# Antibody variants against a bacterial lumazine synthase

The target is bacterial 6,7-dimethyl-8-ribityllumazine synthase, an enzyme of riboflavin biosynthesis. The site spans a helix, the strand beside it and nearby loops, and the binder is an antibody Fv.

Target sequence: MAVSNLIQPRSRVFAGKRTFTIVASQFNAPYVQGLVNHLTEELRRLAPHGAITLHQVPGAFEIPVVVRELAAKKKADAIIAMAVILKGRTNHAEHLGRSVTDALQRIAVDHGVPVINTVLCLDNETQARERCLQDKINRGTEAARAAVEIASVMSELRRK

Starting design: VH: QVQLVQSGAEVKKPGSSVKVSCKASGYTSTDLAANWVRQAPGQGLEYLGIIYPRSGHTNYNEKFKGRVTITADKSTSTAYMELSSLRSEDTAVYYCARLVLNPKSIIRYFEVWGQGTMVTVSS VL: DVVMTQSPLSLPVTLGQPASISCRSSQSLDPDVINLGVYWFQQRPGQSPRRLIYQVSNRDSGVPDRFSGSGSGTDFTLKISRVEAEDVGVYYCMQESGNLRTFGQGTKLEIK

The two are predicted to dock like this:
């Protein structure tokens, strides 16, 4: 929050090889498709030699177990979790979002693998279009930038 | 459903420039990458470069760097390729190819090719 | 720079017989990676290229079952189980790496 407002991640092109692994929910597919599309476009710009892999799961609740298996394998430089939960469709969207977020954070710390959380809890379809489909404040684009930056931070820490 | 229509054939003199357009129709979302490829008579396919219309980011085959410029106009769903300092060796059919999002698949893309634009460079 | 080498460059085939086209990449490829795969294109006489296979082994929509792709590492193959008259044309393998596409030389398939 405050740190990200003071220190903006720099969107630099990385010429080396990285592996970015996406775990994407099939629920609310058009919006998740938009997130993945913007994410992969920006990843290809920022890390043109990087490898991108994708795993699809039925819904947001199934994301953490797949992320845990992938984190344990230590093949990805960053894992990106993507889902869209519309609050107007369930009364408990916030509980699901919190549960998934807590699980993802624990997995990341336990395995030492960055996990970018783009499991979005959104109020309505207008927000979903703005965050997932349009360019201005697209969360998929932001996820790519975060993934590349944290992968660089981690590799620098582990080099020495 | 999605069709790419390219501008018409051109005859150019050495040293001049050519700009080929590629208009997409039937596409309902923000355009995905637009690739440009050429094919000299009797020869294989040769890649020129790519533009990502959302960001405007481009990447060019090193062979053509400095001579090729790829641009896009999102409002008209049109991509452009301009090749400068033309030589006789640049005589070729120039194709655009775009990835079009499959609405029934989270990650699937159809690849659609334009009809090609013949560019002839002769003195 | 990636180099894609096709063989054969000319492939005469009898109708109804199988055909096989090989492509070797100078760079080793992992088939699980969605942005670094091998693709196969068909260009019929007088037409624009058409993608047949994406990411090594997946057929595009509308591509007949007789076309199949396979391979791993540096070696990739396009197979046509039973060649039909409409299959005449030039076939290209292509690899995407570093946001650039590199095509093989092409294999001209002819009915003999």
């Amino acid at each position: 929050m405050a740190v990200s407002n003071l220190i903006q991640p720099r969107s630099r092109v990385f010429a080396g090889k990285r592996t970015f692994t996406i775990v994407a929910s099939q629920f609310n597919a058009p919006y998740v498709q938009g997130l993945v599309n913007h994410l992969t476009e920006e990843l290809r710009r920022l890390a043109p030699h990087g490898a991108i892999t994708l795993h699809q799961v039925p819904g947001a609740f199934e994301i953490p177990v797949v992320v845990r298996e992938l984190a344990a394998k230590k093949k990805a430089d960053a894992i990106i979790a993507m889902a869209v939960i519309l609050k107007g469709r369930t009364n408990h969207a916030e509980h699901l979002g919190r549960s998934v977020t807590d699980a993802l954070q624990r997995i990341a710390v336990d395995h030492g693998v960055p996990v970018i959380n783009t499991v979005l809890c959104l109020d309505n379809e207008t927000q979903a279009r703005e965050r997932c489909l349009q360019d201005k404040i697209n969360r998929g684009t932001e996820a790519a930038r975060a993934a590349v930056e944290i992968a660089s931070v981690m590799s620098e820490l582990r080099r020495k | 459903q999605v069709q790419l229509v390219q501008s018409g054939a051109e005859v150019k003199k050495p040293g001049s420039s050519v700009k080929v357009s590629c208009k997409a129709s039937g596409y309902t979302s923000t355009d995905l990458a637009a690739n440009w490829v050429r094919q000299a008579p009797g020869q294989g396919l040769e890649y020129l470069g790519i533009i990502y219309p959302r960001s405007g980011h481009t990447n060019y085959n090193e062979k053509f760097k400095g001579r090729v410029t790829i641009t896009a106009d999102k409002s008209t769903s049109t991509a452009y390729m301009e090749l400068s300092s033309l030589r006789s060796e640049d005589t070729a059919v120039y194709y655009c190819a775009r990835l079009v999002l499959n609405p029934k698949s989270i990650i699937r893309y159809f690849e659609v090719w334009g009809q090609g634009t013949m560019v002839t460079v002769s003195s | 720079d990636v180099v894609m080498t096709q063989s054969p460059l000319s492939l005469p085939v009898t109708l109804g017989q199988p055909a096989s086209i090989s492509c070797r990449s100078s760079q080793s490829l992992d088939p699980d990676v969605i942005n670094l795969g091998v693709y196969w294109f068909q260009q019929r006489p007088g037409q624009s290229p058409r993608r047949l296979i994406y990411q090594v082994s997946n057929r595009d929509s509308g591509v007949p079952d007789r076309f199949s792709g396979s391979g791993s590492g540096t070696d990739f193959t396009l197979k046509i189980s039973r060649v039909e008259a409409e299959d005449v044309g030039v076939y290209y393998c292509m690899q995407e790496s570093g946001n650039l596409r590199t095509f093989g030389q092409g294999t001209k398939l002819e009915i003999k």

All structures and binding effects here are computed, not measured. Numbering is sequential along each chain. Binder residues are marked VH or VL, and unmarked ones belong to the target. Each round mutates the reference, meaning the best design so far.

## Round 1: VL Asn35→Asp

VL Asn35, in CDR-L1, hydrogen-bonds to the backbone of target Gly50 and Ile52 and rests against Ile52. Should aspartate be avoided here?

Yes, predicted binding drops sharply. No reliable pose emerges. Aspartate adds a charge and lacks the amide's hydrogen-bond donor, which probably suits this stretch of backbone poorly.

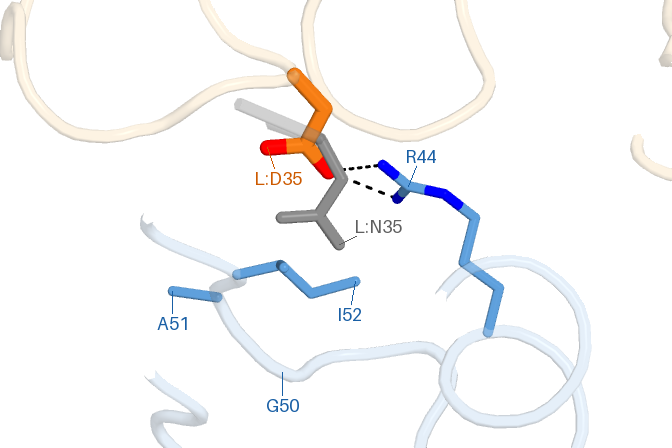
VL Asn35→Asp, with the old side chain in gray, the new in orange, and target Arg44, Gly50, Ala51 and Ile52 in blue. The close-ups each come from a single predicted structure, whose polar contacts are dashed; some don't hold up in repeat predictions, and the text doesn't count them.

## Round 2: VH Ser105→Thr

VH Ser105, in CDR-H3, hydrogen-bonds through its backbone to target Gln33. Would the threonine variant outcompete the reference?

Plausibly not; they are predicted to be evenly matched. Threonine only grazes Gln33, and VH Asn102 also loses its bond to that residue. New contacts may compensate: the VH Ile106 backbone bonds to Gln33, and VH Ile107 meets Val36.

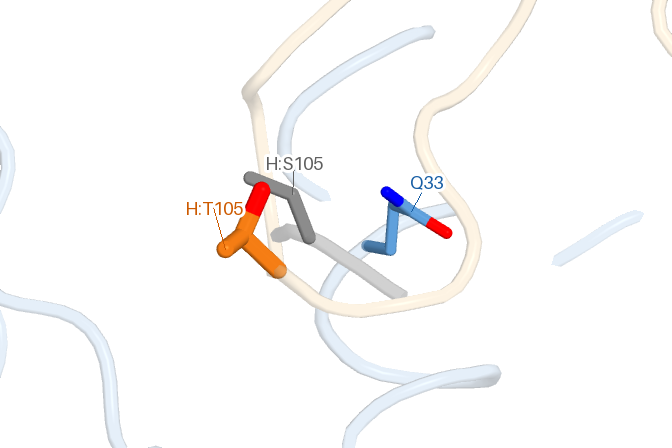
VH Ser105→Thr beside target Gln33.

## Round 3: VH Arg108→Leu

VH Arg108, in CDR-H3, has no lasting contact with the target. Is the leucine version a better binder?

Yes, it is predicted to be, and it becomes the reference. Leucine merely brushes Gln33. Elsewhere, VH Arg54 gains a hydrogen bond to Asn37, while VH Asp31 comes near the like-charged Asp135. The benefit may be indirect, perhaps from removing the arginine.

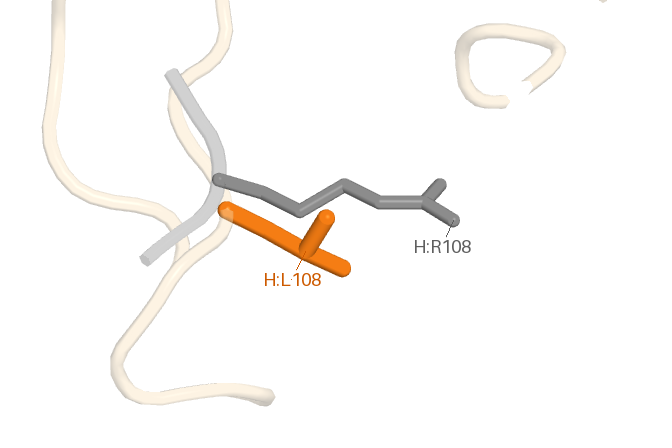
VH Arg108→Leu, with no target residue near enough to be drawn.

## Round 4: VH Tyr52→Glu + VH Ser55→Met

In CDR-H2, VH Tyr52 lies against target Glu41, while VH Ser55 skims Glu41 and Arg45. Which way does affinity move when both change?

Steeply downward, in the prediction. The variant cannot be placed with confidence. A glutamate facing Glu41 would plausibly be repelled, but the bulkier methionine may contribute too.

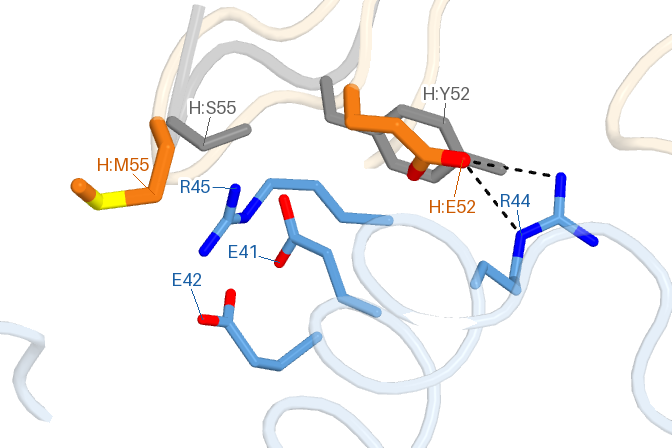
VH Tyr52→Glu + VH Ser55→Met near target Glu41, Glu42, Arg44 and Arg45.

## Round 5: VH Ile106→Leu + VH Leu108→Asn

In CDR-H3, VH Ile106 nestles against target Ala29, Val32, Gln33 and Gln56, while VH Leu108 just reaches Gln33. Would this double variant be preferred over the reference?

Yes, it is predicted to bind better, and both mutations are kept. VH Leu106 trades Ala29 for Leu54 and retains the other contacts, while VH Asn108 has no consistent partner. Leucine's branching may fit better between helix and strand, though neither mutation is tested alone.

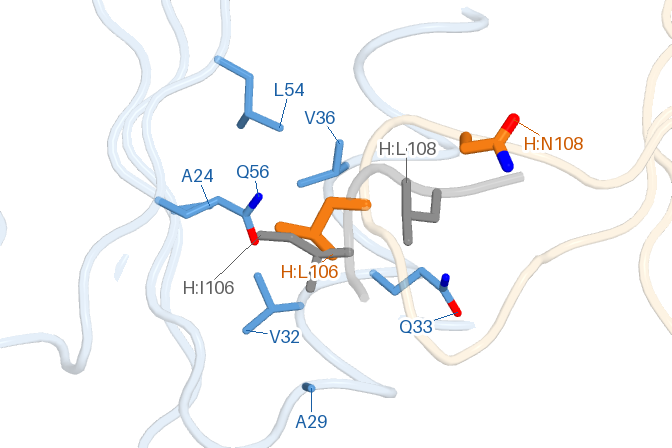
VH Ile106→Leu + VH Leu108→Asn with target Ala29, Val32, Gln33, Leu54 and Gln56.

## Round 6: VH Ile107→Ser

VH Ile107, in CDR-H3, presses against target Leu54. Should serine be avoided here?

Yes, predicted binding falls a long way. Serine hardly reaches Leu54, so the likely cost is lost hydrophobic packing, which a small polar side chain cannot supply.

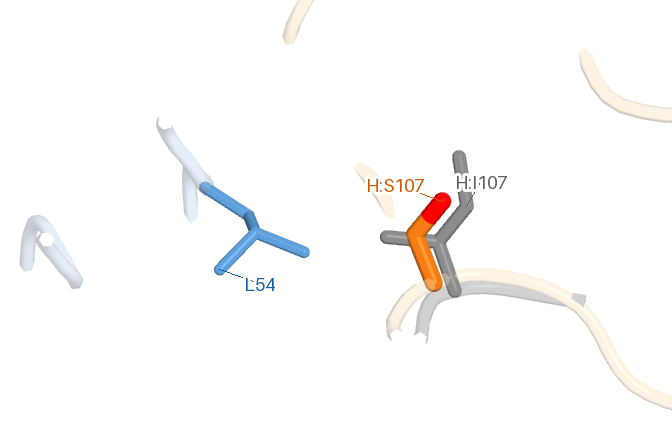
VH Ile107→Ser beside target Leu54.

## Round 7: VH Tyr52→Thr + VH Arg54→Leu

VH Tyr52 rests on target Glu41. Its CDR-H2 neighbor VH Arg54 hydrogen-bonds to Asn37 and His38, forms salt bridges with Glu41 and Asp135, and lies against the last three. Would the double variant outcompete the reference?

No, it is predicted to lose by a wide margin. There is no dependable pose. Leucine cannot reproduce arginine's polar bonds and threonine lacks tyrosine's ring, so either or both could be responsible.

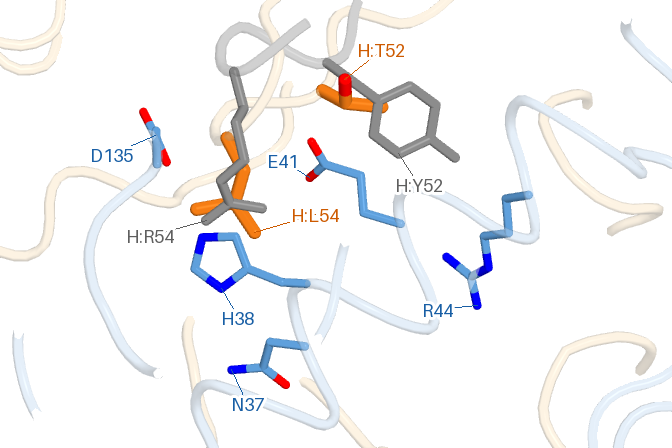
VH Tyr52→Thr + VH Arg54→Leu near target Asn37, His38, Glu41, Arg44 and Asp135.

## Round 8: VH Asn102→Val + VL Asn35→Thr

The backbone of VH Asn102, in CDR-H3, bonds to target Gln33, while VL Asn35 holds the backbone of Gly50 and Ile52. Does changing both make a better binder?

No, it is predicted to be a poorer one. Both new residues keep those bonds, and packing appears between VH Lys104 and Ala29 and between VL Val33 and Thr53. The contacts do not explain the decline.

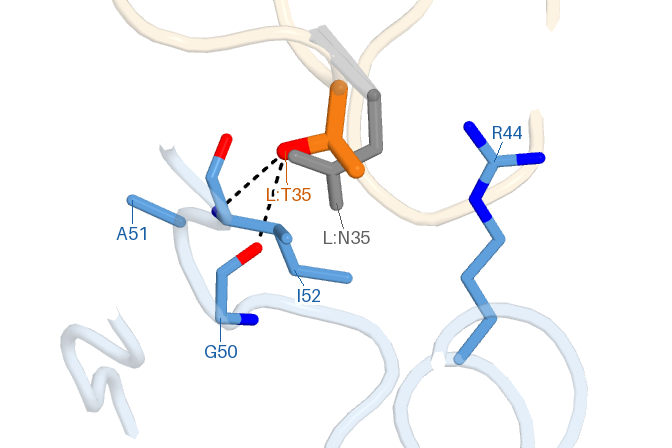
VL Asn35→Thr with target Arg44, Gly50, Ala51 and Ile52.

## Round 9: VH Arg54→Lys

VH Arg54 links target Asn37, His38, Glu41 and Asp135. Where does affinity go with lysine, another positive residue?

Far downward, as computed. Lysine gives up that network for a hydrogen bond to Thr141, while VH Tyr109 settles against Asn37. Charge alone seems insufficient, probably because arginine's flat guanidinium group can engage more partners at once.

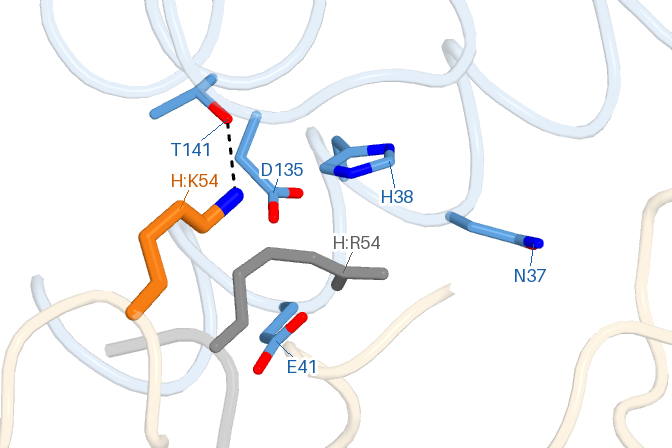
VH Arg54→Lys among target Asn37, His38, Glu41, Asp135 and Thr141.

## Round 10: VH Tyr109→Gln

VH Tyr109, in CDR-H3, hydrogen-bonds to target Asn37. Would glutamine be preferred?

No; neither is predicted to bind better, so tyrosine stays. Glutamine makes only glancing contact with Asn37, suggesting that this bond contributes little.

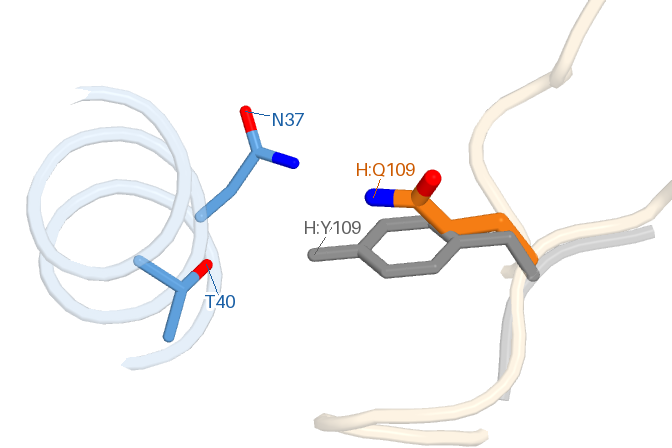
VH Tyr109→Gln near target Asn37 and Thr40.

## Round 11: VH Tyr52→His

VH Tyr52 leans on target Glu41. Is histidine a replacement to avoid?

Yes, modelled binding drops. Histidine scarcely meets Glu41, although VH Tyr109 gains packing against Asn37. The smaller ring probably covers this part of the helix less well.

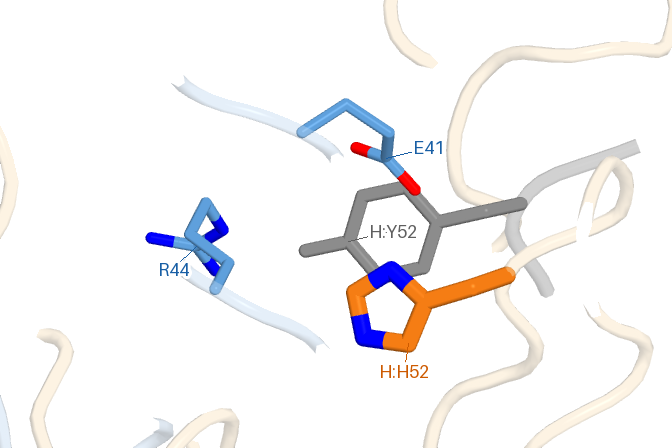
VH Tyr52→His beside target Glu41 and Arg44.

## Round 12: VH Leu32→Ile

VH Leu32, in CDR-H1, lightly touches target Asn37. Would the isoleucine variant outcompete the reference?

Plausibly not; the prediction puts them level. The light touch persists. VH Lys74 loses its salt bridge to Asp135, but VH Asp31 no longer sits close to that like charge, so the effects may cancel.

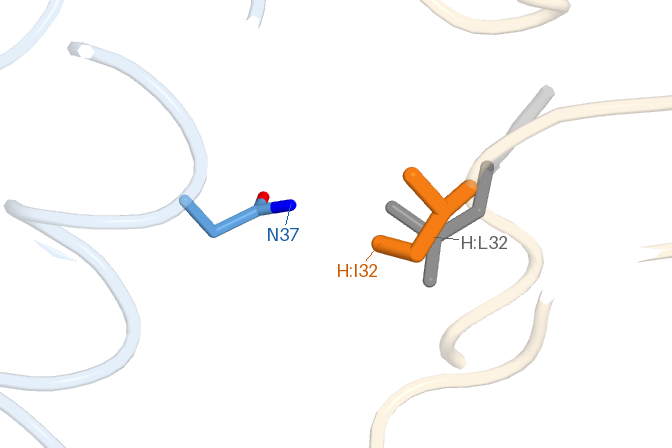
VH Leu32→Ile beside target Asn37.

## Round 13: VH Arg54→Trp

VH Arg54 pairs with target Glu41 and Asp135 and bonds to Asn37 and His38. Is the tryptophan version a better binder?

No, it is predicted to be much poorer. No convincing pose is found. A bulky neutral ring cannot form salt bridges, which likely matters beside these acidic residues.

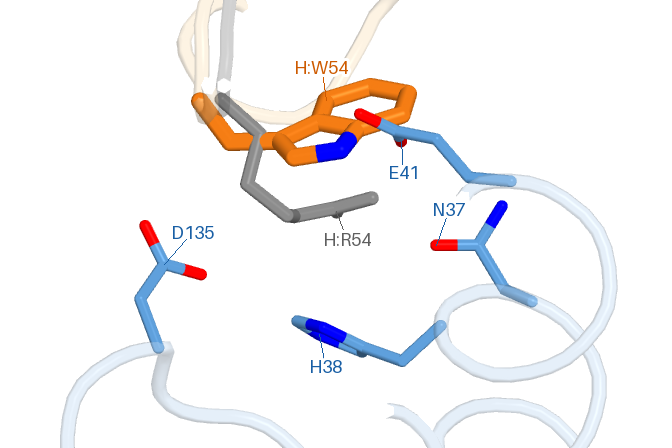
VH Arg54→Trp laid onto the earlier design's pose, with target Asn37, His38, Glu41 and Asp135.

## Round 14: VH His57→Tyr

VH His57, in CDR-H2, sits against target Arg45. In which direction does tyrosine move affinity?

Upward, in the prediction, and this variant becomes the reference. Tyrosine keeps the same partner. Its larger, electron-rich ring may offer Arg45 a better surface for packing or cation–π attraction.

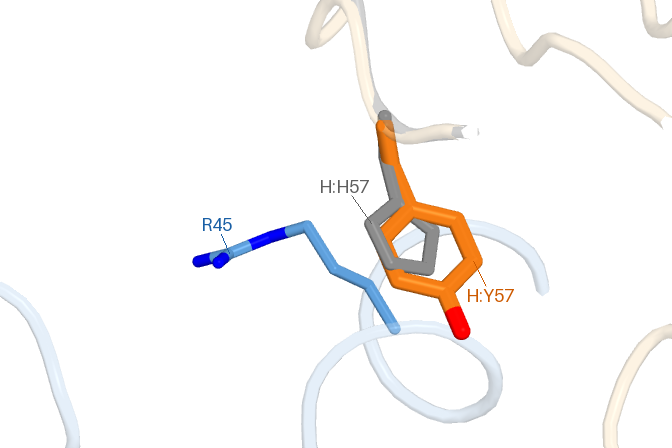
VH His57→Tyr beside target Arg45.

## Round 15: VH Leu32→Asn + VH Leu101→Phe

VH Leu32 grazes target Asn37, and VH Leu101, in CDR-H3, rests against it. Would the double variant be preferred?

No, the reference is expected to bind better. VH Asn32 makes no regular contact, and VH Phe101 lies against Gln33 instead. A backbone bond to Gln33 passes from VH Asn102 to VH Pro103. Uncovering Asn37 may be the cost, but the mutations' effects cannot be separated.

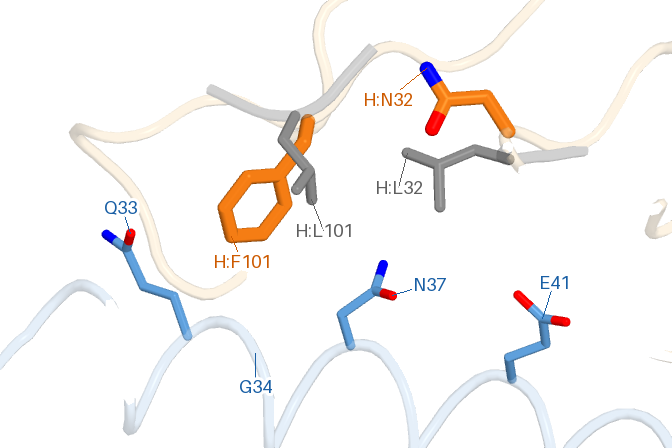
VH Leu32→Asn + VH Leu101→Phe near target Gln33, Gly34, Asn37 and Glu41.

## Round 16: VH Arg54→Tyr

VH Arg54 ties target Asn37, His38 and Glu41 on the helix to Asp135 in a loop. Should tyrosine be avoided here?

Yes, predicted binding drops heavily. Tyrosine still lies against His38, Glu41 and Asp135, its backbone bonds to Glu41, and VH Tyr52 gains contact with Arg44. Yet the salt bridges and the bonds to Asn37 and His38 are gone, and packing apparently cannot replace them.

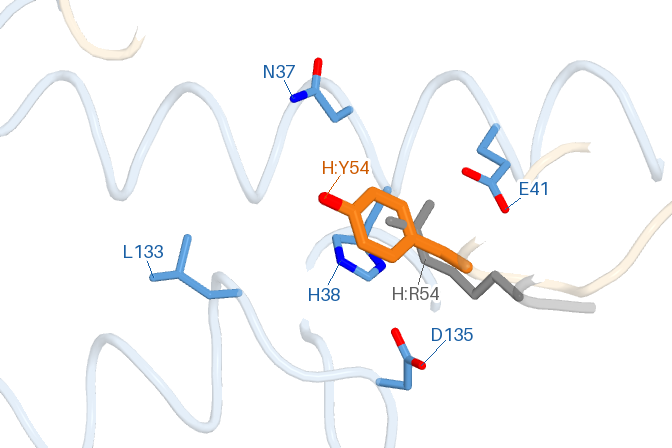
VH Arg54→Tyr among target Asn37, His38, Glu41, Leu133 and Asp135.

## Round 17: VH Leu106→Met

VH Leu106 contacts target Val32, Gln33, Leu54 and Gln56. Would the methionine variant outcompete the reference?

Plausibly not; their computed binding is similar, and leucine stays. Methionine loses only Leu54, perhaps offset by new hydrogen bonds from VH Tyr52 and VL Asn99 to Arg44.

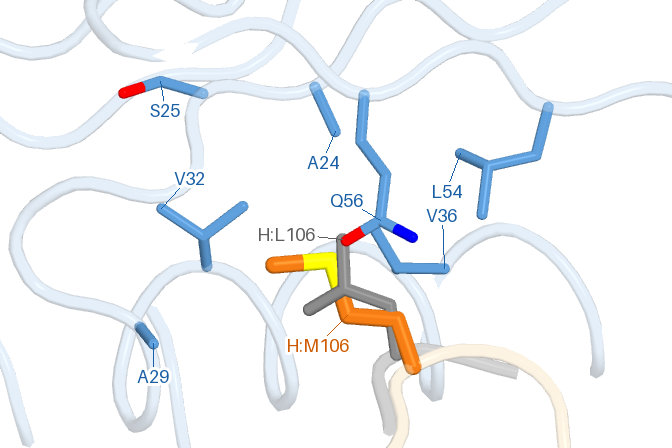
VH Leu106→Met near target Val32, Val36, Leu54 and Gln56.

## Which design ranks highest?

The round 14 variant does, carrying VH His57→Tyr + VH Ile106→Leu + VH Arg108→Asn relative to the start. It is predicted to bind far better than the starting design, with a confidently modelled interface.

Final design: VH: QVQLVQSGAEVKKPGSSVKVSCKASGYTSTDLAANWVRQAPGQGLEYLGIIYPRSGYTNYNEKFKGRVTITADKSTSTAYMELSSLRSEDTAVYYCARLVLNPKSLINYFEVWGQGTMVTVSS VL: DVVMTQSPLSLPVTLGQPASISCRSSQSLDPDVINLGVYWFQQRPGQSPRRLIYQVSNRDSGVPDRFSGSGSGTDFTLKISRVEAEDVGVYYCMQESGNLRTFGQGTKLEIK

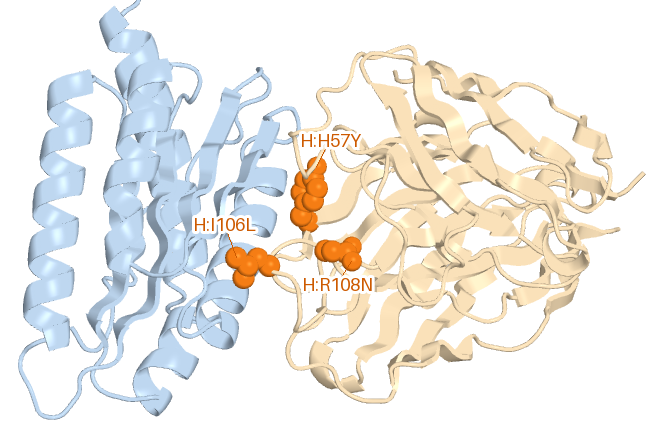
The final complex, with the target in pale blue, the binder in pale orange and side chains that differ from the start as orange spheres.

## What does this target want from a binder?

The predictions strongly favor arginine at VH 54, bridging target Glu41 and Asp135. Around it they favor tyrosine over histidine at both VH 52, against Glu41, and VH 57, against Arg45.

Near target Leu54 they favor hydrophobic side chains: isoleucine at VH 107 and leucine or methionine at VH 106. Designs with a neutral residue at VH 108 rank above the arginine-bearing start, and asparagine is favored at VL 35, facing the backbone of Gly50 and Ile52. The single mutations tried at VH 32, 105 and 109 make little predicted difference.

The predictions argue most against replacing VH Arg54, even with lysine, shrinking VH Ile107 to serine, or placing aspartate at VL 35.